# A nanobody against a Pseudomonas DUF1652 protein

The starting design was a 114-residue nanobody, modelled against a DUF1652 domain-containing protein from an unclassified Pseudomonas.

Target sequence: MFLSALELRNIIESSFLPKRCQCTLSPELSMTVKVYADSQTDNLDLFVTGIDASGLNGCREINELVAQLRTRQHQPHPMDFQPQPRMSKAL

Starting nanobody: QVQLVESGGGLVQAGGSLRLSCAASGSLFRFFTMGWYRQAPGKQRELVAAIGSLGRTTYADSVKGRFTLSRDNAKNTVYLQMNSLKPEDTAVYYCNVLNSDDYWGQGTQVTVSS

Backbone model:
Amino acid sequence: MFLSALELRNIIESSFLPKRCQCTLSPELSMTVKVYADSQTDNLDLFVTGIDASGLNGCREINELVAQLRTRQHQPHPMDFQPQPRMSKAL
Amino acid sequence: QVQLVESGGGLVQAGGSLRLSCAASGSLFRFFTMGWYRQAPGKQRELVAAIGSLGRTTYADSVKGRFTLSRDNAKNTVYLQMNSLKPEDTAVYYCNVLNSDDYWGQGTQVTVSS
Repeated sequence: MFLSALELRNIIESSFLPKRCQCTLSPELSMTVKVYADSQTDNLDLFVTGIDASGLNGCREINELVAQLRTRQHQPHPMDFQPQPRMSKAL
Repeated sequence: QVQLVESGGGLVQAGGSLRLSCAASGSLFRFFTMGWYRQAPGKQRELVAAIGSLGRTTYADSVKGRFTLSRDNAKNTVYLQMNSLKPEDTAVYYCNVLNSDDYWGQGTQVTVSS
């Protein structure tokens, strides 16, 4: 076992400071990552669900995931797999 | 826009085979658990098979031994090989990220005649 659920969540959430990030894991190790646009609203910069945390078996995999999440965070794009994320989707 | 495109459905006689494909866009595909679901008329959508990021598969009891799920992360694609098809397998088949409730494509129709 590479990291505990708490350690993995802390690493992911810390990767987006100073923005607020909420990382949750289900008992089946399905990960959801939310990054908020600012501290005063619930507007999301990033909302990704369905990440398989059981595949995050090393620092390389975690670093690659964070890099891809940051790339998506900074792209203006419509819906991914989330047809109605609160504010991160629309044109 | 990220999309999932299902294909490979059709009409087939009982005992036959079909291979479904799901092509995805986006750089996070290899990190997702992907699932195939099906919905017959008048029924709720049900999970048929799922494949994790490392290739581990799970199957509904009704399809074990007949269906095989695989993925090709270089092509952002999952494949569902369906063998020994039965009339009760008739449904619209959808792919999605496992446990995502919010986005569904049009699916691909599978019709198995007896």

The structures and binding effects described here are plausible, but all were computed and none measured. Numbering runs sequentially along each chain, without an antibody scheme.

The nanobody sat across a target strand, F47 to D52, and a neighboring helix that includes E64, L65, Q68, L69 and R72. Its CDR1 reached both, with F31 and T33 making backbone hydrogen bonds to target D52 and G50, respectively. CDR2 met the target around D52 to G55, while CDR3 and the framework touched its tail, between P78 and P83. Each mutant was compared with the parent, meaning the best design up to that point.

## CDR3 and CDR2 along the strand

S100Y replaced a CDR3 serine that only grazed target T49. The mutant's predicted association with the target was on par with the parent's. The tyrosine lay against target T49 and Q82, but the added contact brought no evident benefit, and it was not kept.

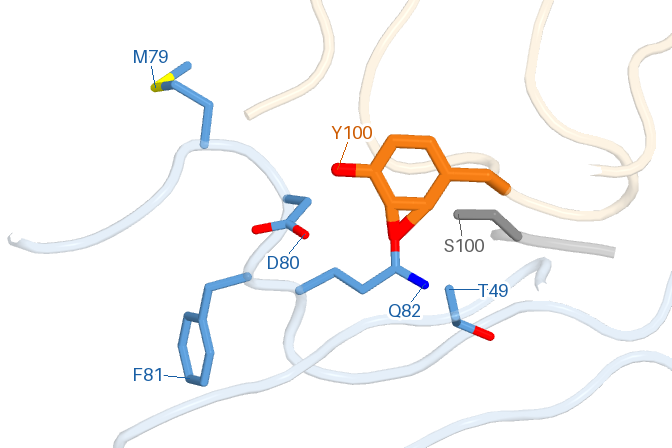
S100Y near target T49, F81 and Q82, with the old side chain in gray, the new one in orange and target residues in blue. These views use one predicted model apiece and draw its polar contacts as dashes; a bond that most other predictions lack is treated as absent in the text.

G52A added a methyl group to a CDR2 glycine that brushed target D52. Set against the parent, its computed affinity came out behind. The complex could not be modelled reliably, but the site may need glycine's small size or backbone freedom.

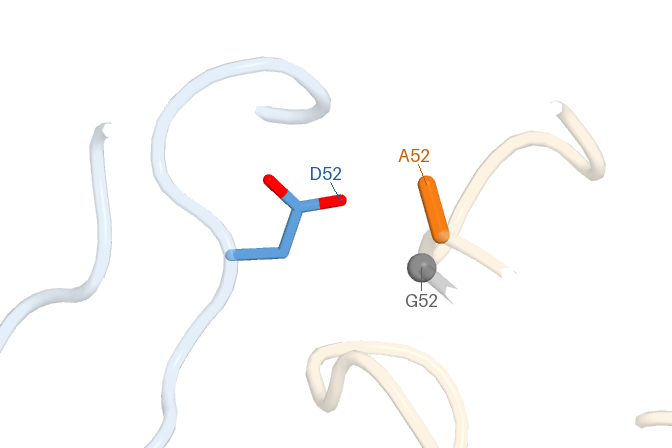
G52A beside target D52.

## The CDR1 and CDR2 contacts

F31S removed a CDR1 ring that rested against target L56, E64 and L65, from a residue whose backbone bonded to D52. Predicted binding deteriorated sharply. No dependable placement emerged; presumably a small polar serine could not cover the two leucines.

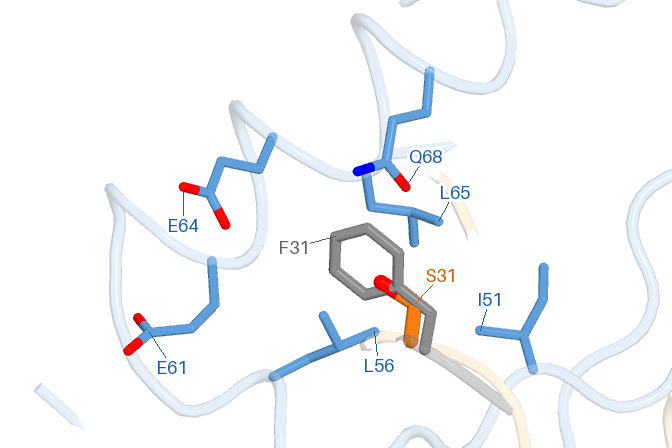
F31S among target L56, E64 and L65.

R30Q exchanged the CDR1 arginine that formed a salt bridge with target E64. The modelled affinity declined. The mutant's position on the target was uncertain, though losing the charge pair is a reasonable explanation.

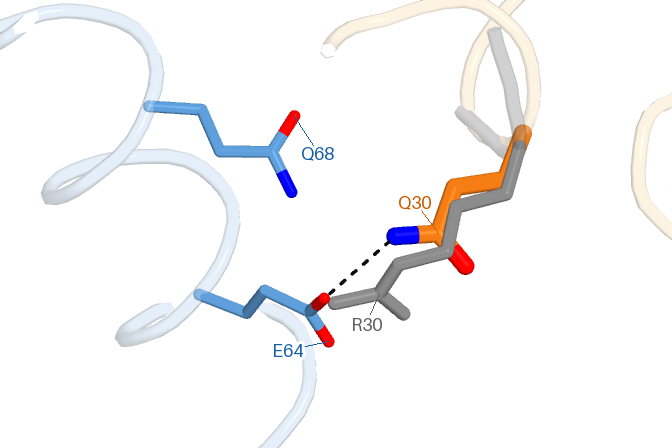
R30Q near target E64 and Q68.

L28Y altered a CDR1 leucine nestled among target V48, Q68, L69 and R72. By prediction, this left the parent much the better binder. There was no trustworthy model to inspect, but a longer, rigid ring with a hydroxyl probably fitted poorly between strand and helix.

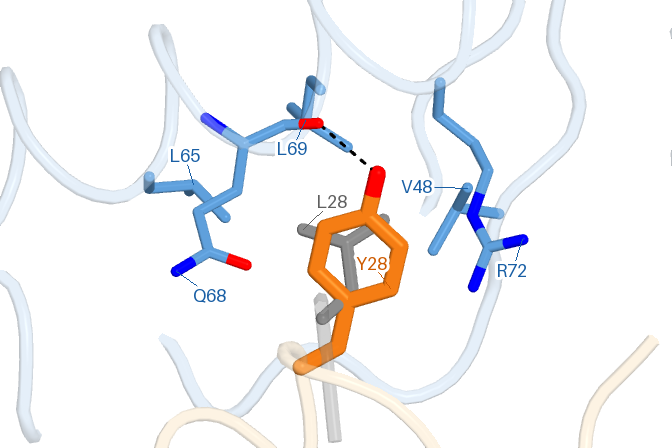
L28Y with target V48, Q68, L69 and R72.

S53G stripped the side chain from a CDR2 serine that lay against target D52 and hydrogen-bonded to it through both backbone and side chain. Association was predicted to be strongly disfavored relative to the parent. No convincing arrangement was found. Glycine lacks the hydroxyl that suits an aspartate, and may also have loosened the loop.

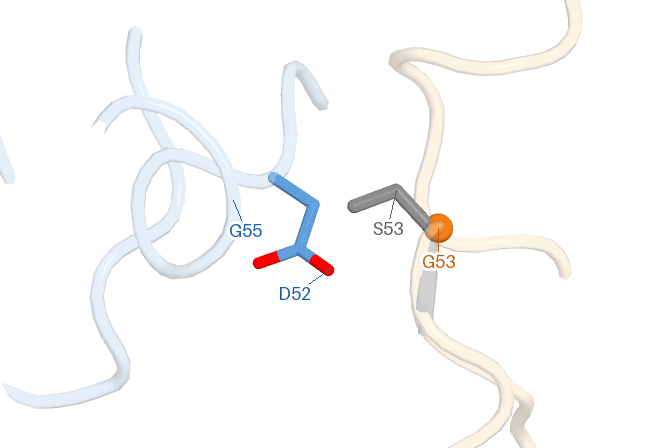
S53G beside target D52 and G55.

F32I/R56K changed two loops together. In CDR1, F32 had contacted target V48, G50, I51 and F81; in CDR2, R56 had hydrogen-bonded to target S54. The computed affinity came out far ahead, and this mutant became the parent.

I32 kept G50, I51 and F81 but gave up V48, while K56 had no lasting contact. Elsewhere, nanobody M34 gained target F81 and nanobody V97 gained target T49. A compact, branched residue at 32 may have let the surfaces settle together, but neither substitution was tested alone, so the credit cannot be divided.

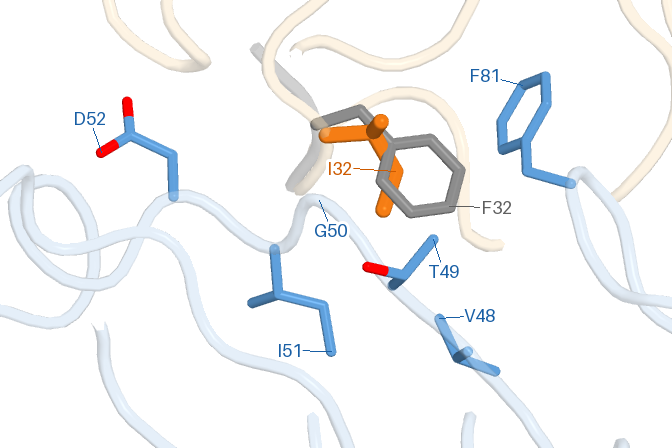
F32I with target V48, G50, I51 and F81.

## CDR3 and the end of the strand

S100Y was tried on this new parent, where the serine still only skimmed target T49. Predicted binding was essentially unchanged. The ring now met target F47 and T49, but nanobody D102 lost target P83, so gain and loss may have cancelled. The serine stayed.

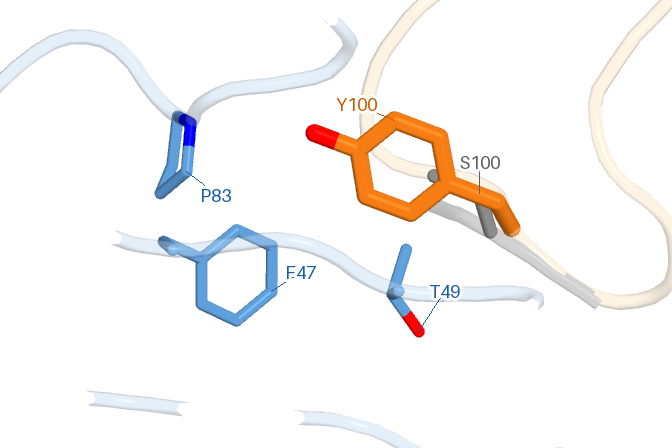
S100Y near target F47, T49 and P83.

L98K put a charge in place of a CDR3 leucine that had no persistent contact with the target. The predicted affinity improved, and the substitution was carried forward. The lysine made no stable contact either. The nanobody shifted, and its L4, I32 and M34 all left target F81. These contacts do not explain the gain, though they suggest that the hold on F81 was dispensable.

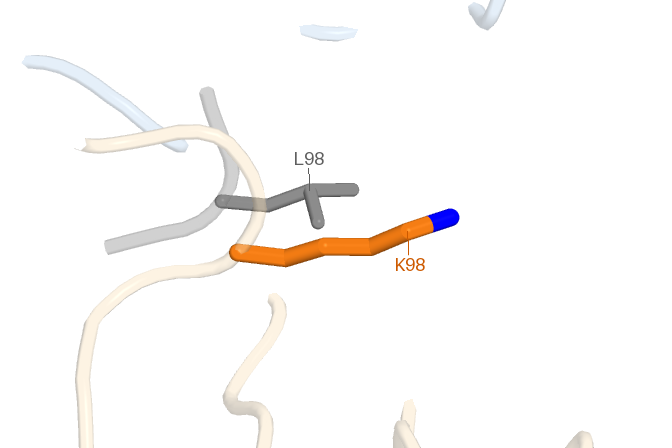
L98K, with no target residue close enough to be drawn.

S100Y was then made on the parent carrying K98, in which the serine had no regular partner on the target. This mutant was predicted to outperform the parent, and replaced it. The nanobody moved again, and the tyrosine lay against target F47 and T49, a sensible setting for an aromatic ring.

The same contacts had brought no gain before L98K. The tyrosine's value therefore seemed to depend on its background, perhaps through how the whole nanobody was seated.

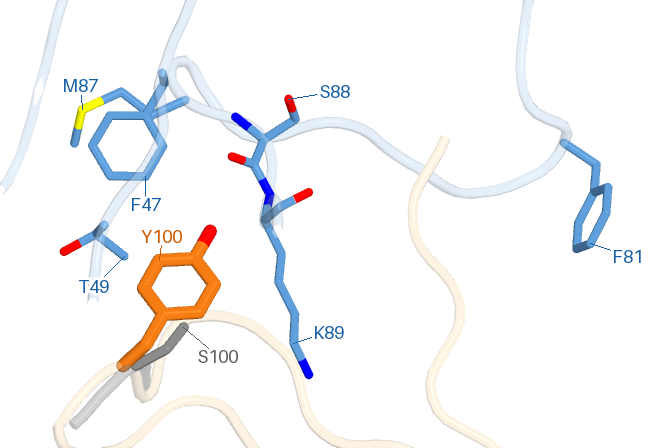
S100Y with target F47, T49 and F81.

## Around target D52 and the helix

S53F put a large ring in place of the serine that was doubly hydrogen-bonded to target D52. Its modelled association was heavily disfavored relative to the parent. The phenylalanine kept the backbone bond and the contact with D52 and reached target G55, L56 and E61, but the side-chain bond was gone and the nanobody shifted. Together with S53G, this suggested that the hydroxyl mattered more than added surface.

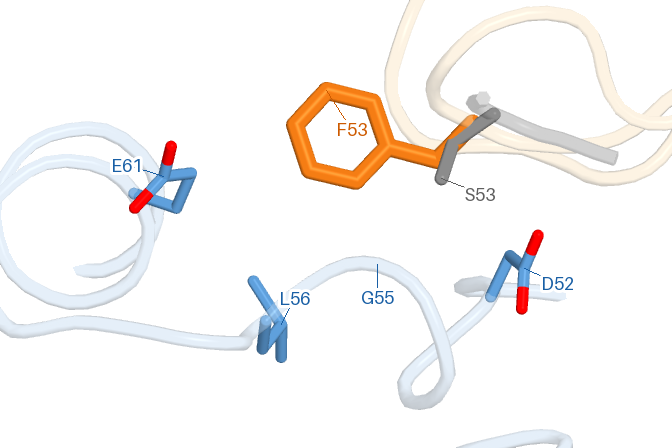
S53F among target D52, G55, L56 and E61.

F31V substituted a smaller hydrophobic residue for the ring covering target L56, E64 and L65. Its expected affinity came out far behind the parent's. As with serine, the complex could not be placed with confidence. Hydrophobicity alone was apparently insufficient without phenylalanine's reach.

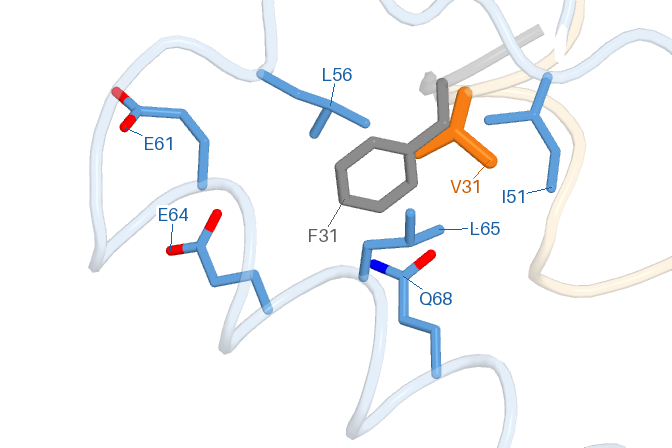
F31V among target L56, E64 and L65.

S27D/S53F replaced two serines, S27 hydrogen-bonded to target Q68 and S53 to target D52. Binding was predicted to deteriorate severely. In a shifted complex, D27 lost the bond and only glanced off target Q68 and R72. F53 again lacked the side-chain bond, while touching target D52, G55 and E61. Since S53F alone had already caused a large drop, little could be concluded about S27D.

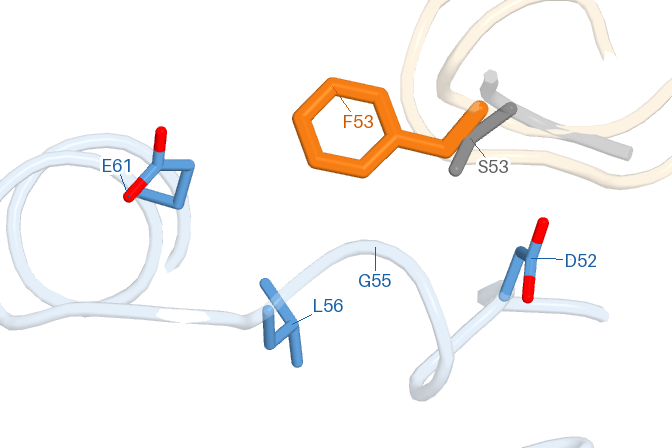
S53F in the double mutant, with target D52, G55, L56 and E61.

F31Y added a hydroxyl to the ring that lay on target L56, E64 and L65. The computed affinity declined, though less than with serine or valine. Y31 retained the backbone bond to target D52 and the contact with L65, but lost L56 and E64. The nanobody moved, and its V2 picked up target M79 and F81. The site seemed to favor a full-sized ring without a polar tip.

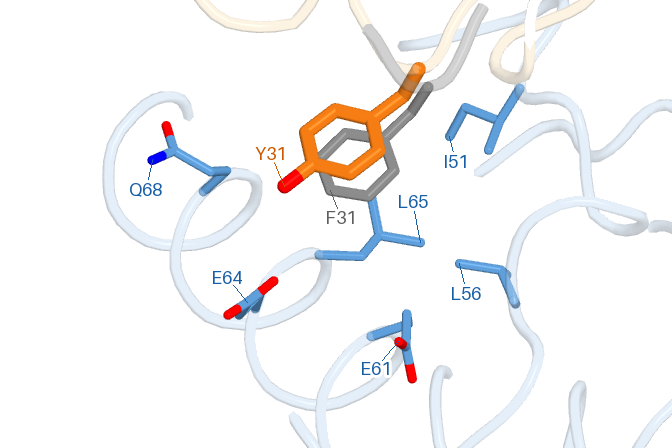
F31Y among target L56, E64 and L65.

## The loops on either side of CDR1

Y100L/Y103R changed two CDR3 tyrosines, of which Y100 lay against target F47 and T49 and Y103 had no sustained contact. The parent was predicted to remain the better binder. L100 held T49 but lost F47, R103 found no steady partner, and the nanobody shifted. Losing the aromatic contact is a plausible cause, although the arginine may have contributed.

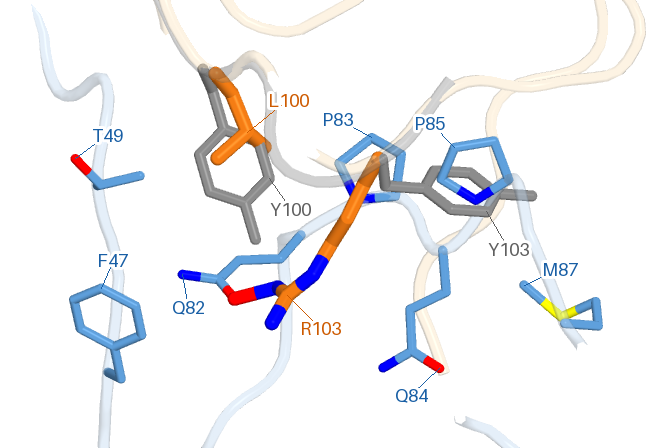
Y100L/Y103R with target F47, T49, Q82 and P83.

G52P placed a rigid residue at the CDR2 glycine that lightly touched target D52. Association was predicted to be strongly disfavored. The proline made equally little contact, but the nanobody was displaced. Given the loss with alanine too, glycine probably allowed a close fit or a loop shape that positioned the neighboring S53.

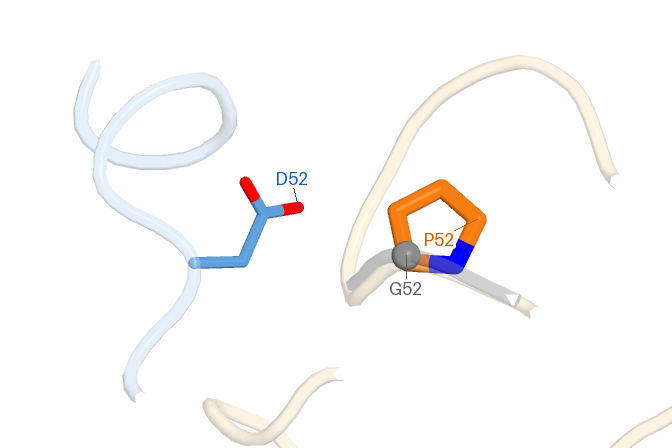
G52P beside target D52.

## What the target wants from a binder

The best design carried F32I/R56K/L98K/S100Y. It was predicted to bind far better than the start, and its interface was modelled with confidence.

Final nanobody: QVQLVESGGGLVQAGGSLRLSCAASGSLFRFITMGWYRQAPGKQRELVAAIGSLGKTTYADSVKGRFTLSRDNAKNTVYLQMNSLKPEDTAVYYCNVKNYDDYWGQGTQVTVSS

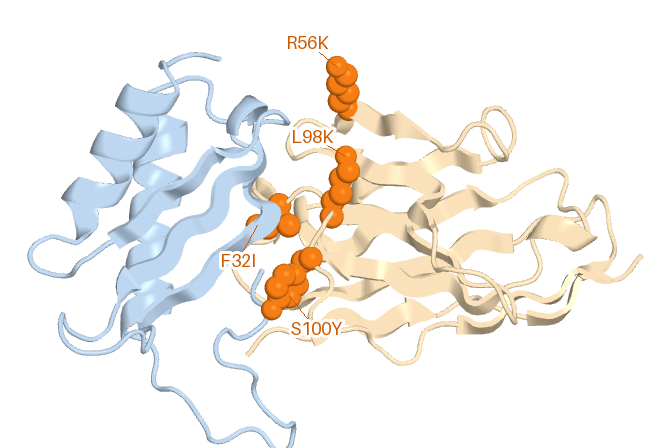
The whole final complex, with the target in pale blue, the nanobody in pale orange and the side chains that differ from the start as orange spheres.

The predictions favored a binder that follows the target strand, making backbone bonds to G50 and D52, and covers the hydrophobic surface between strand and helix. On the nanobody, that meant leucine at 28 against target V48 and L69, and phenylalanine at 31 against target L56 and L65. In CDR2, they favored glycine at 52 and serine at 53, its hydroxyl serving target D52.

They also favored isoleucine at 32 with lysine at 56, tested only as a pair, and lysine at 98 for reasons the contacts left unclear. With those present, tyrosine at 100 suited target F47 and T49. Arginine at 30 was preferred to glutamine, although its salt bridge was absent from the final interface, as were the contacts with the target's tail.

The changes to avoid, by these predictions, were tyrosine at 28, a smaller or more polar residue at 31, a side chain at 52, and loss of the hydroxyl at 53, even in exchange for more contact.